The target is a PemK-like, MazF-like toxin from a type II toxin-antitoxin system of Pseudonocardiaceae, and the binder is a nanobody, with residues numbered sequentially along each chain.

Target sequence: MPAIRAGLLKLDKDVKVVVLKADPKAGPEDLVTVVPFIKSKPKSGVRYHEVNTFYGDIWVLVRDVYSTRAANLKNRWSPLDHLKSHQFAPLKAAVDKASE
Starting nanobody, the first incumbent: QVQLQESGGGLVQAGGSLRLSCAASGRTDNIEIMGWFRQAPGKEREFVAAVDWDDGSPYNADSVKGRFTISRDNAKNTVSLQMNSLKPEDTAVYYCAALRYLGGTYTSKNYWGQGTQVTVSS

Backbone model:
């Protein structure tokens, strides 16, 4: 229901994602940049950034950034559906570092 | 170093009500979120309700919407969960939880109470 913005925890079908970048005026067909996360520590060799959320730890797969249509992100992953800013900033930095 | 103390659990008939309380003590600065999870035997622990400490906004799981109300008490380090129209499937151990920002490290930590049993008989 809230507009899509950075830091939101959403579902792209069955893929859990953090929103990294979204135009606040994005229409349904506009692209939103997201990064997937999982609820189990990844196996050796997978680059990740761990976040301690109210719902438990999540592991963000920082090299797997992709784009999806805004219309695909209608569902939130959790009822309290956002990272705090102090959690998002290091995640964004880790994603940026992983893309270098 | 946050201690969470639950109270208010017990046995109640279906359709009845209970009120849970949880008080945080110790290092309670920088609490970001407080709320409740529950765990029934053989099931994973699930979110029930929470309050965002920054703006006071309440959040509820879909399964309890309209029946449970979470509120922050005047002390600001206490949350209460009013549970109405209780059903047998609400039977679980209810855990108070808090997320506290540790500062300086850009990390937060979860803290958990010991749990209080809620049993709803049919």
């Amino acid at each position: 229901m809230p507009a899509i913005r950075a830091g939101l925890l959403k579902l792209d079908k069955d893929v859990k994602v953090v929103v990294l970048k979204a135009d606040p005026k994005a229409g349904p067909e506009d692209l939103v940049t997201v990064v997937p996360f999982i609820k189990s520590k990844p196996k050796s060799g997978v680059r990740y950034h761990e976040v301690n959320t109210f719902y438990g730890d999540i592991w963000v797969l920082v090299r797997d950034v992709y784009s999806t249509r805004a219309a695909n992100l209608k569902n939130r992953w959790s009822p309290l559906d956002h990272l705090k800013s102090h959690q998002f900033a290091p995640l964004k930095a880790a994603v940026d570092k992983a893309s270098e | 170093q946050v201690q969470l103390q639950e109270s208010g659990g017990g046995l109640v008939q279906a359709g009845g009500s209970l009120r849970l309380s949880c008080a945080a003590s110790g290092r309670t600065d920088n609490i970001e979120i407080m709320g409740w999870f529950r765990q029934a035997p053989g099931k994973e622990r699930e979110f029930v309700a929470a309050v965002d400490w920054d703006d006071g906004s309440p959040y509820n799981a879909d399964s309890v919407k309209g029946r449970f109300t979470i509120s922050r008490d005047n002390a600001k380090n206490t949350v209460s969960l009013q549970m109405n129209s209780l059903k047998p499937e609400d039977t679980a151990v209810y855990y108070c939880a808090a997320l506290r920002y540790l500062g300086g490290t850009y990390t937060s930590k979860n803290y958990w109470g010991q749990g209080t049993q809620v049993t709803v008989s049919s």

Every structure and binding outcome below is a computational estimate drawn from predicted interfaces; none has been measured.

## Design 1: positions 52, 99 and 110

Model says D52N, L99M and N110D together greatly weaken the interface with the target, so the incumbent stays. In the incumbent, Asp52 in CDR2 hydrogen-bonds to target His82 and forms a salt bridge with target Lys84. In CDR3, Leu99 packs against target Thr53 and Phe54, while Asn110 hydrogen-bonds to the backbone of both. The variant has no reliably predicted placement, so its new contacts can't be read. One likely factor is that Asn52 has no charge to offer Lys84.

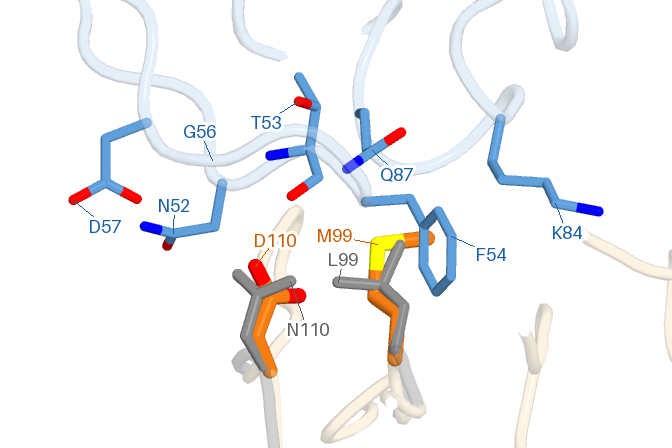
L99M and N110D, laid onto the earlier design's pose, with the old side chain gray, the new one orange and target residues including Thr53 and Phe54 blue. Dashes in these pictures mark polar contacts in a single prediction; the text counts only contacts that most of the models share.

## Design 2: positions 32, 52 and 108

Here's what E32Q, D52Y and S108N do to this binder: they lower predicted affinity by a large margin. The incumbent remains. Glu32 in CDR1 packs on target Lys84 and His86 and hydrogen-bonds to His86; Asp52 makes the Lys84 salt bridge; Ser108 in CDR3 only grazes target Asn52, His86 and Gln87. No trustworthy pose replaces these contacts. Two acids facing a basic patch become neutral here, which probably hurts, though the three changes can't be separated.

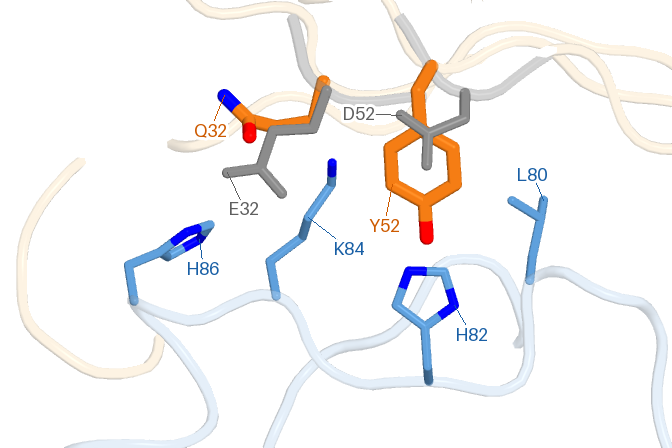
E32Q and D52Y beside target Leu80, His82, Lys84 and His86.

## Design 3: positions 32, 106 and 110

Following E32D, Y106M and N110Y, binding to the target is predicted to be far lower, and the incumbent holds. Glu32 contacts target Lys84 and His86, Tyr106 in CDR3 packs on target Pro90, and Asn110 hydrogen-bonds to the backbone of target Thr53 and Phe54. The model can't place the variant with confidence. Asp32 keeps the negative charge but is shorter, and Tyr110 is much larger than asparagine; either may contribute.

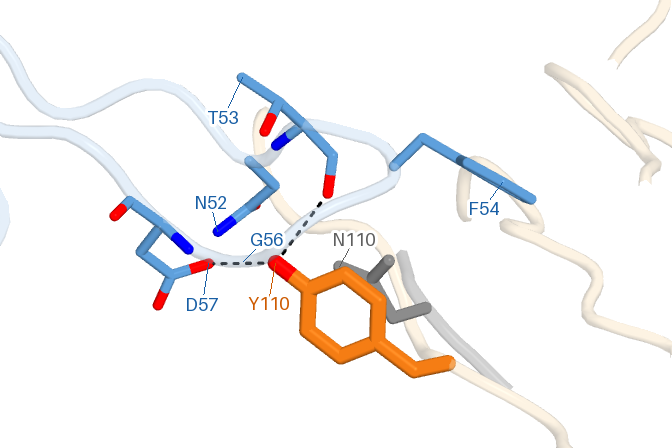
N110Y beside target Asn52, Thr53, Phe54, Gly56 and Asp57.

## Design 4: positions 52, 54 and 101

The binder is changed by D52M, D54G and Y101W. What follows for binding, by prediction, is severe impairment, and the incumbent is kept. Asp52 and Asp54, both in CDR2, each form a salt bridge with target Lys84, and Tyr101 in CDR3 packs on target His86. The variant's arrangement is too uncertain to interpret. Removing both acids leaves Lys84 without either salt-bridge partner, a plausible reason for the loss.

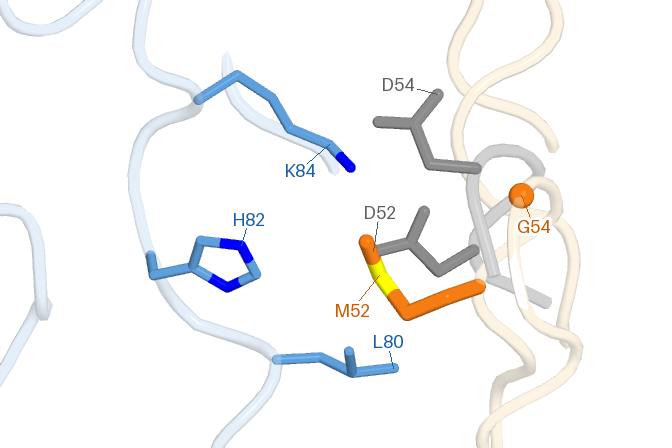
D52M and D54G beside target Leu80, His82 and Lys84.

## Design 5: positions 52 and 108

Given D52W and S108L, the model would expect binding that is much diminished, so the incumbent is unchanged. Asp52 supplies a hydrogen bond to target His82 and the salt bridge to target Lys84, whereas Ser108 has only slight contact with target Asn52, His86 and Gln87. Again no dependable pose emerges. Tryptophan is bulky and uncharged, so it probably cannot do the aspartate's job, but S108L may share the blame.

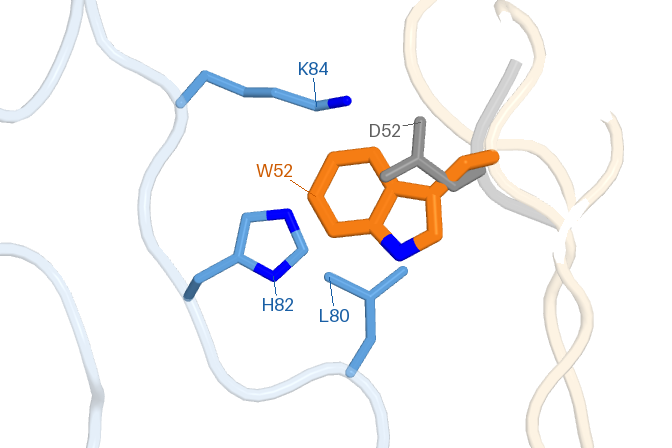
D52W, laid onto the earlier design's pose, beside target Leu80, His82 and Lys84.

## Design 6: positions 35, 99 and 101

For the variant with G35N, L99M and Y101W, the predicted strength of binding shrinks drastically. The incumbent stays. Gly35, at the end of CDR1, just brushes target Phe54; Leu99 packs on target Thr53 and Phe54; Tyr101 packs on target His86. The new contacts are unresolved. Asparagine puts a side chain where glycine has none, so crowding near Phe54 is possible, but nothing here isolates it.

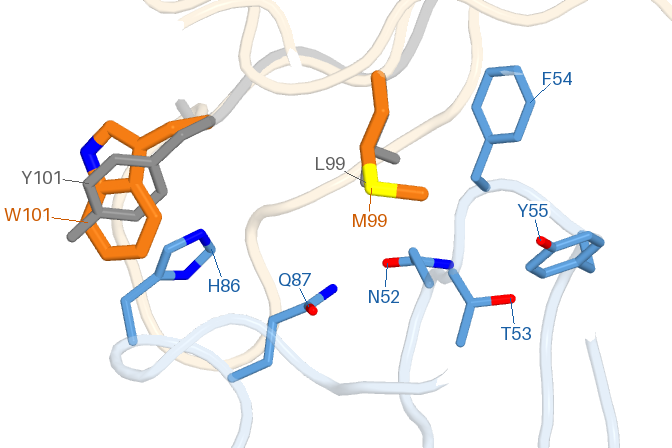
L99M and Y101W, laid onto the earlier design's pose, near target Thr53, Phe54, Tyr55 and His86.

## Design 7: positions 54 and 101

Model says D54N and Y101W leave the interface with the target about as strong as before, and the incumbent is retained. Asp54's salt bridge with target Lys84 becomes a hydrogen bond from Asn54 to the same lysine. Trp101 still packs on target His86, as Tyr101 did, and adds a hydrogen bond to it. Tyr106 loses its packing on target Pro90. The gains and losses may roughly cancel: asparagine is neutral but still polar, and tryptophan is still aromatic.

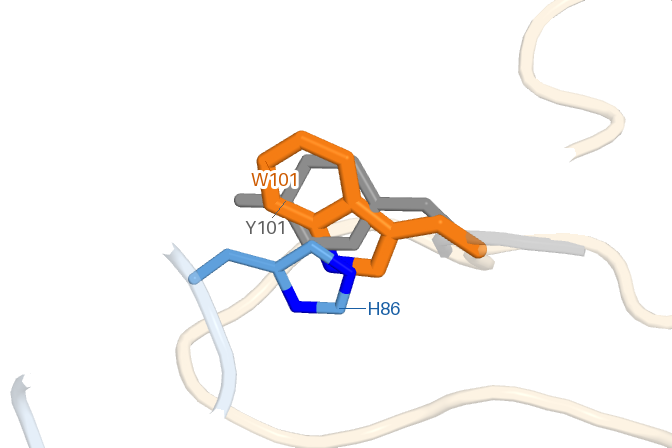
Y101W beside target His86.

## Design 8: positions 35 and 97

Here's what G35R and A97M do to this binder: they lower predicted affinity steeply. The incumbent remains. Gly35 lies close to target Phe54 with little real contact, and Ala97, at the start of CDR3, packs on that same ring. The model gives no firm placement for the variant. Both changes put larger side chains near Phe54, so lost room is a reasonable suspicion for the pair.

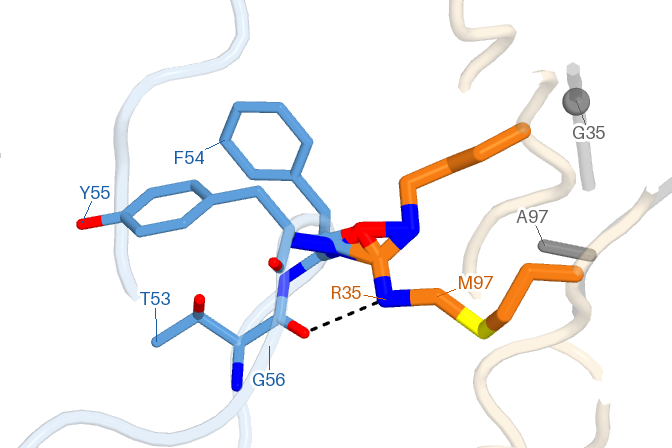
G35R and A97M beside target Thr53, Phe54, Tyr55 and Gly56.

## Design 9: positions 59, 99 and 108

Following Y59L, L99D and S108T, binding to the target is predicted to be far weaker, and the incumbent holds. Tyr59 in CDR2 packs on target Pro79 and Leu80, Leu99 packs on target Thr53 and Phe54, and Ser108 makes only marginal contact. The new pose is not credible enough to compare. Asp99 places a charge where a greasy side chain had met Phe54, which probably costs something.

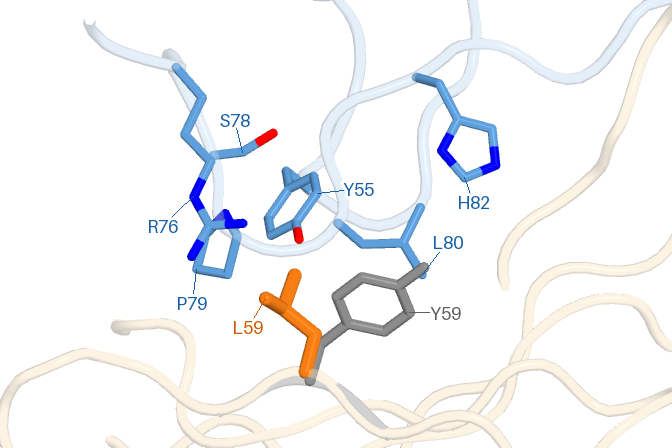
Y59L, laid onto the earlier design's pose, near target Tyr55, Pro79 and Leu80.

## Design 10: positions 35 and 99

The binder is changed by G35A and L99M. What follows for binding is predicted to be heavy impairment, so the incumbent is kept. Gly35 has only a glancing contact with target Phe54, and Leu99 packs on target Thr53 and Phe54. No confident arrangement is available for the variant. Both substitutions are chemically mild, and the contacts don't explain so large a loss.

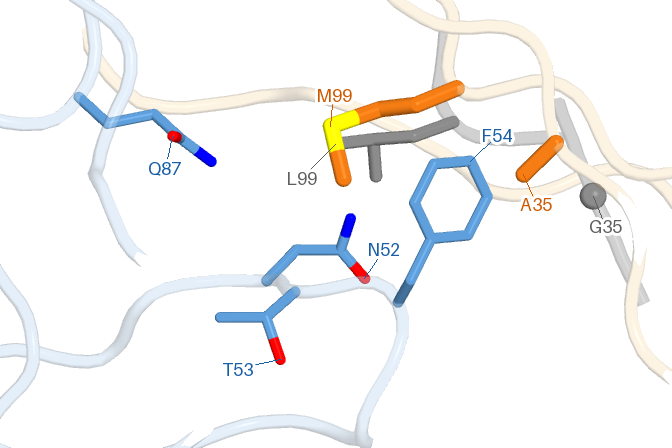
G35A and L99M beside target Asn52, Thr53, Phe54 and Gln87.

## Design 11: positions 33, 108 and 110

Given I33L, S108V and N110D, the model would expect binding that is greatly diminished. The incumbent stays. Ile33 in CDR1 packs on target Phe54, Leu80 and Lys84; Ser108 sits at the edge of the contact; Asn110 hydrogen-bonds to the backbone of target Thr53 and Phe54. The variant's contacts can't be trusted. Asp110 brings a negative charge in place of a neutral amide, a possible cause, though the changes arrive together.

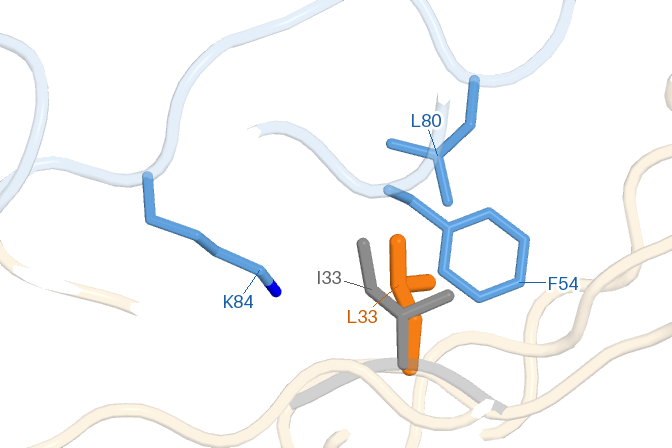
I33L, laid onto the earlier design's pose, beside target Phe54, Leu80 and Lys84.

## Design 12: positions 55, 99 and 106

For the variant with D55T, L99H and Y106G, the predicted strength of binding grows, and this design becomes the incumbent. His99 keeps Leu99's packing on target Thr53 and Phe54 and adds a hydrogen bond to the backbone of target Asn52. Position 55, in CDR2, has no steady target contact before or after. Gly106 gives up Tyr106's packing on target Pro90.

Nearby, Ser108's backbone gains a hydrogen bond to Asn52, and Asn110 now packs on Phe54 but keeps its hydrogen bond only to that residue's backbone. Ile33 no longer packs on Lys84, nor Phe37 on Tyr55. Histidine can both pack and hydrogen-bond, which may help, but the credit belongs to the set.

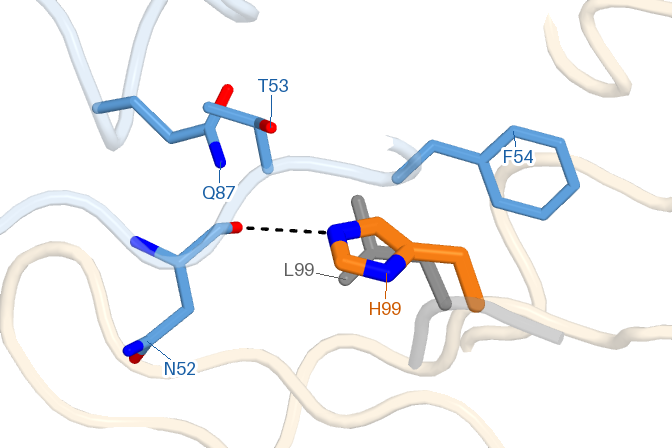
L99H beside target Asn52, Thr53, Phe54 and Gln87.

## Design 13: positions 33, 54 and 108

Model says I33L, D54I and S108D weaken the interface with the target, so the incumbent stays. Leu33 preserves Ile33's packing on target Phe54 and Leu80. Ile54 has no steady contact, so Asp54's salt bridge with target Lys84 is gone. Asp108 hydrogen-bonds to target Gln87, replacing the bond from Ser108's backbone to Asn52. Glu32 also stops packing on Lys84. A greasy side chain cannot pair with the lysine's charge, which probably explains part of the decline.

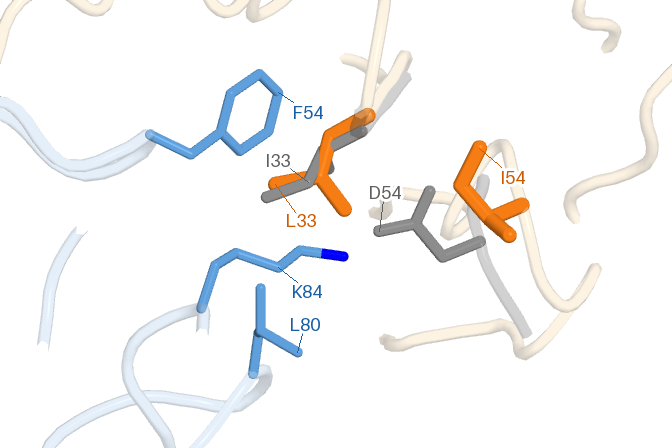
I33L and D54I beside target Phe54, Leu80 and Lys84.

## Design 14: positions 34 and 107

Here's what M34R and T107K do to this binder: they raise its predicted affinity, and the design takes over as the incumbent. Position 34, in CDR1, has only faint contact with target Phe54 as either methionine or arginine. Position 107, in CDR3, likewise just meets target Asn52 as either threonine or lysine. Both changes add positive charge, but the listed contacts are the same before and after, so they don't explain the gain.

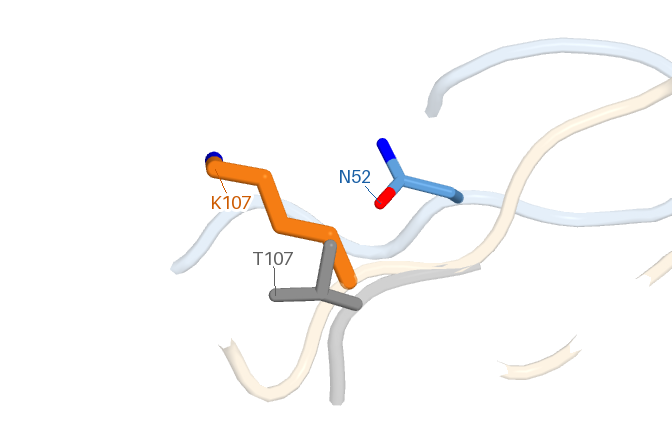
T107K beside target Asn52.

## Design 15: positions 33, 101 and 110

Following I33L, Y101W and N110D, binding to the target is predicted to be sharply reduced. The incumbent holds. Ile33 packs on target Phe54 and Leu80, Tyr101 packs on target His86, and Asn110 both packs on Phe54 and hydrogen-bonds to its backbone. The variant has no settled pose. The charge introduced by Asp110 is again a possible problem, but this combination doesn't test it alone.

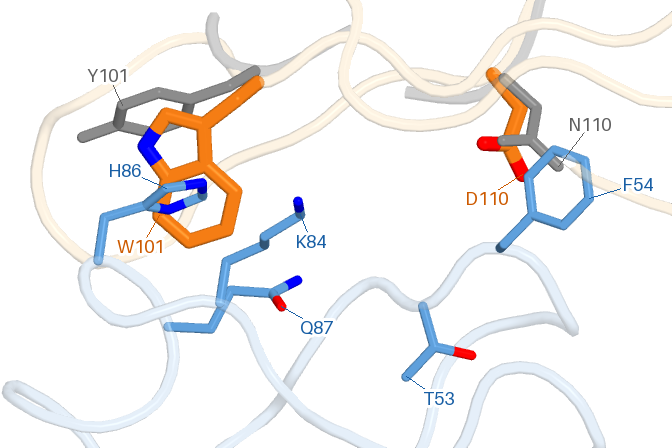
Y101W and N110D, laid onto the earlier design's pose, near target Thr53, Phe54, Lys84 and His86.

## Design 16: positions 99 and 101

The binder is changed by H99N and Y101W. What follows for binding is, by prediction, strong impairment, and the incumbent is kept. His99 packs on target Thr53 and Phe54 and hydrogen-bonds to the backbone of target Asn52; Tyr101 packs on target His86. Their replacements can't be placed reliably. Asn99 is polar but has no aromatic ring to set against Phe54, which may matter.

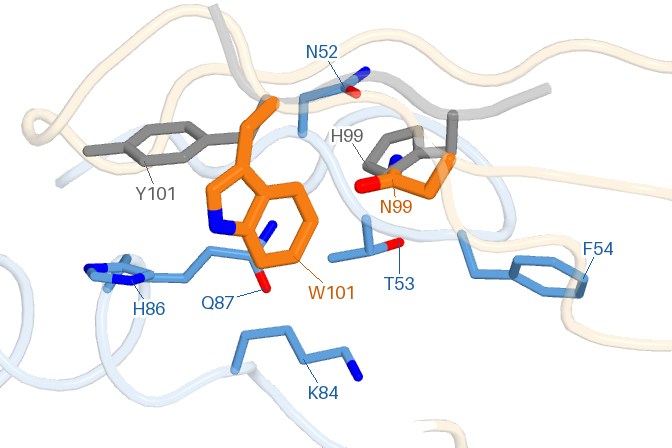
H99N and Y101W beside target Asn52, Thr53, Phe54 and His86.

## Design 17: positions 52, 59 and 101

Given D52E, Y59G and Y101F, the model would expect binding that is diminished, so the incumbent stays. Glu52 keeps the salt bridge with target Lys84 and also packs on Lys84 and Leu80. Phe101 still packs on target His86, and His99 gains packing on Asn52. Gly59, however, hardly meets target Pro79, where Tyr59 had packed on both Pro79 and Leu80. Losing that large side chain is the clearest deficit, though not a proven cause.

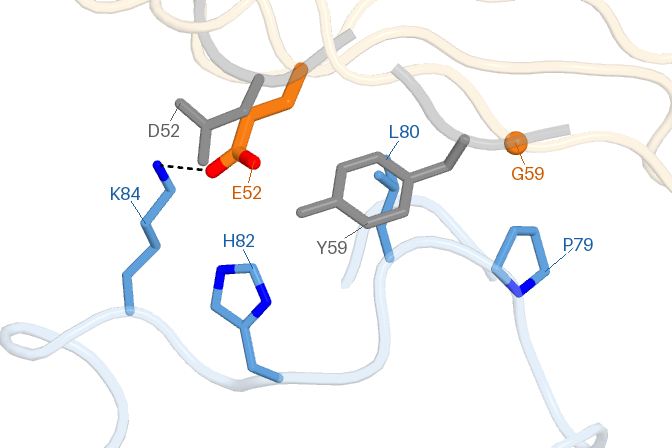
D52E and Y59G beside target Pro79, Leu80, His82 and Lys84.

## Design 18: positions 33, 54 and 108

For the variant with I33L, D54G and S108G, the predicted strength of binding shrinks, and the incumbent remains. Leu33 again packs on target Phe54 and Leu80, and Gly108's backbone keeps the hydrogen bond to target Asn52. Gly54 has no steady contact, so the salt bridge from Asp54 to target Lys84 disappears. Elsewhere, binder Asp62 gains a salt bridge with target Arg76, evidently without making up the difference. The missing charge at 54 is the likeliest explanation.

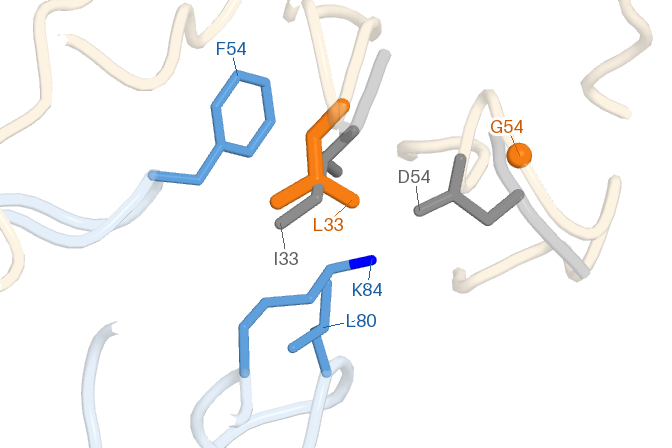
I33L and D54G beside target Phe54, Leu80 and Lys84.

## The design to carry forward

The overall best is Design 14, which carries M34R, D55T, L99H, Y106G and T107K. It is predicted to bind far more strongly than the starting nanobody, with moderate confidence in its interface.

Final nanobody: QVQLQESGGGLVQAGGSLRLSCAASGRTDNIEIRGWFRQAPGKEREFVAAVDWDTGSPYNADSVKGRFTISRDNAKNTVSLQMNSLKPEDTAVYYCAAHRYLGGTGKSKNYWGQGTQVTVSS

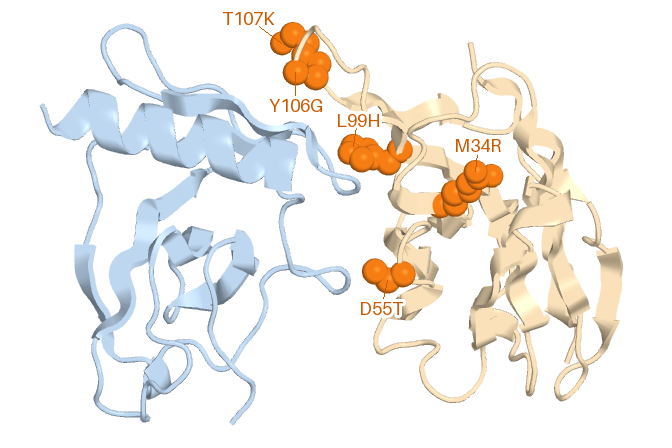
The whole final complex, with the target pale blue, the binder pale orange and the side chains that differ from the start shown as orange spheres.

## What this target wants from a binder

The predictions favor acidic side chains facing the target's basic patch. Asp52 and Asp54 serve Lys84, and Glu32 serves His86. Every neutral replacement at 52 sits in a design with a large predicted loss; glutamate keeps the salt bridge, but its design still loses ground. At 54, asparagine appears in a design that holds level, while glycine and isoleucine appear only in losing ones.

Around target Phe54, they favor a snug, mostly nonpolar surface from Ile33, Phe37, Phe47, Ala50 and Ala97, with His99 adding polarity. Methionine, aspartate and asparagine at 99 all occur in losing designs. Keep Gly35, since every larger residue tried there accompanies a steep loss, and keep Asn110, where aspartate and tyrosine fare no better.

Tyr59 suits Pro79 and Leu80. Position 101 wants an aromatic ring for His86; tryptophan is tolerated once but otherwise appears in losing designs, so tyrosine is the safer choice. Leucine at 33 keeps the main packing but never appears in an improved design.

Avoid stripping charge from the Lys84 side, crowding Phe54 or adding an acid at 110. Most of these lessons come from combined changes, so single changes at 34, 99 and 107 would teach the most next.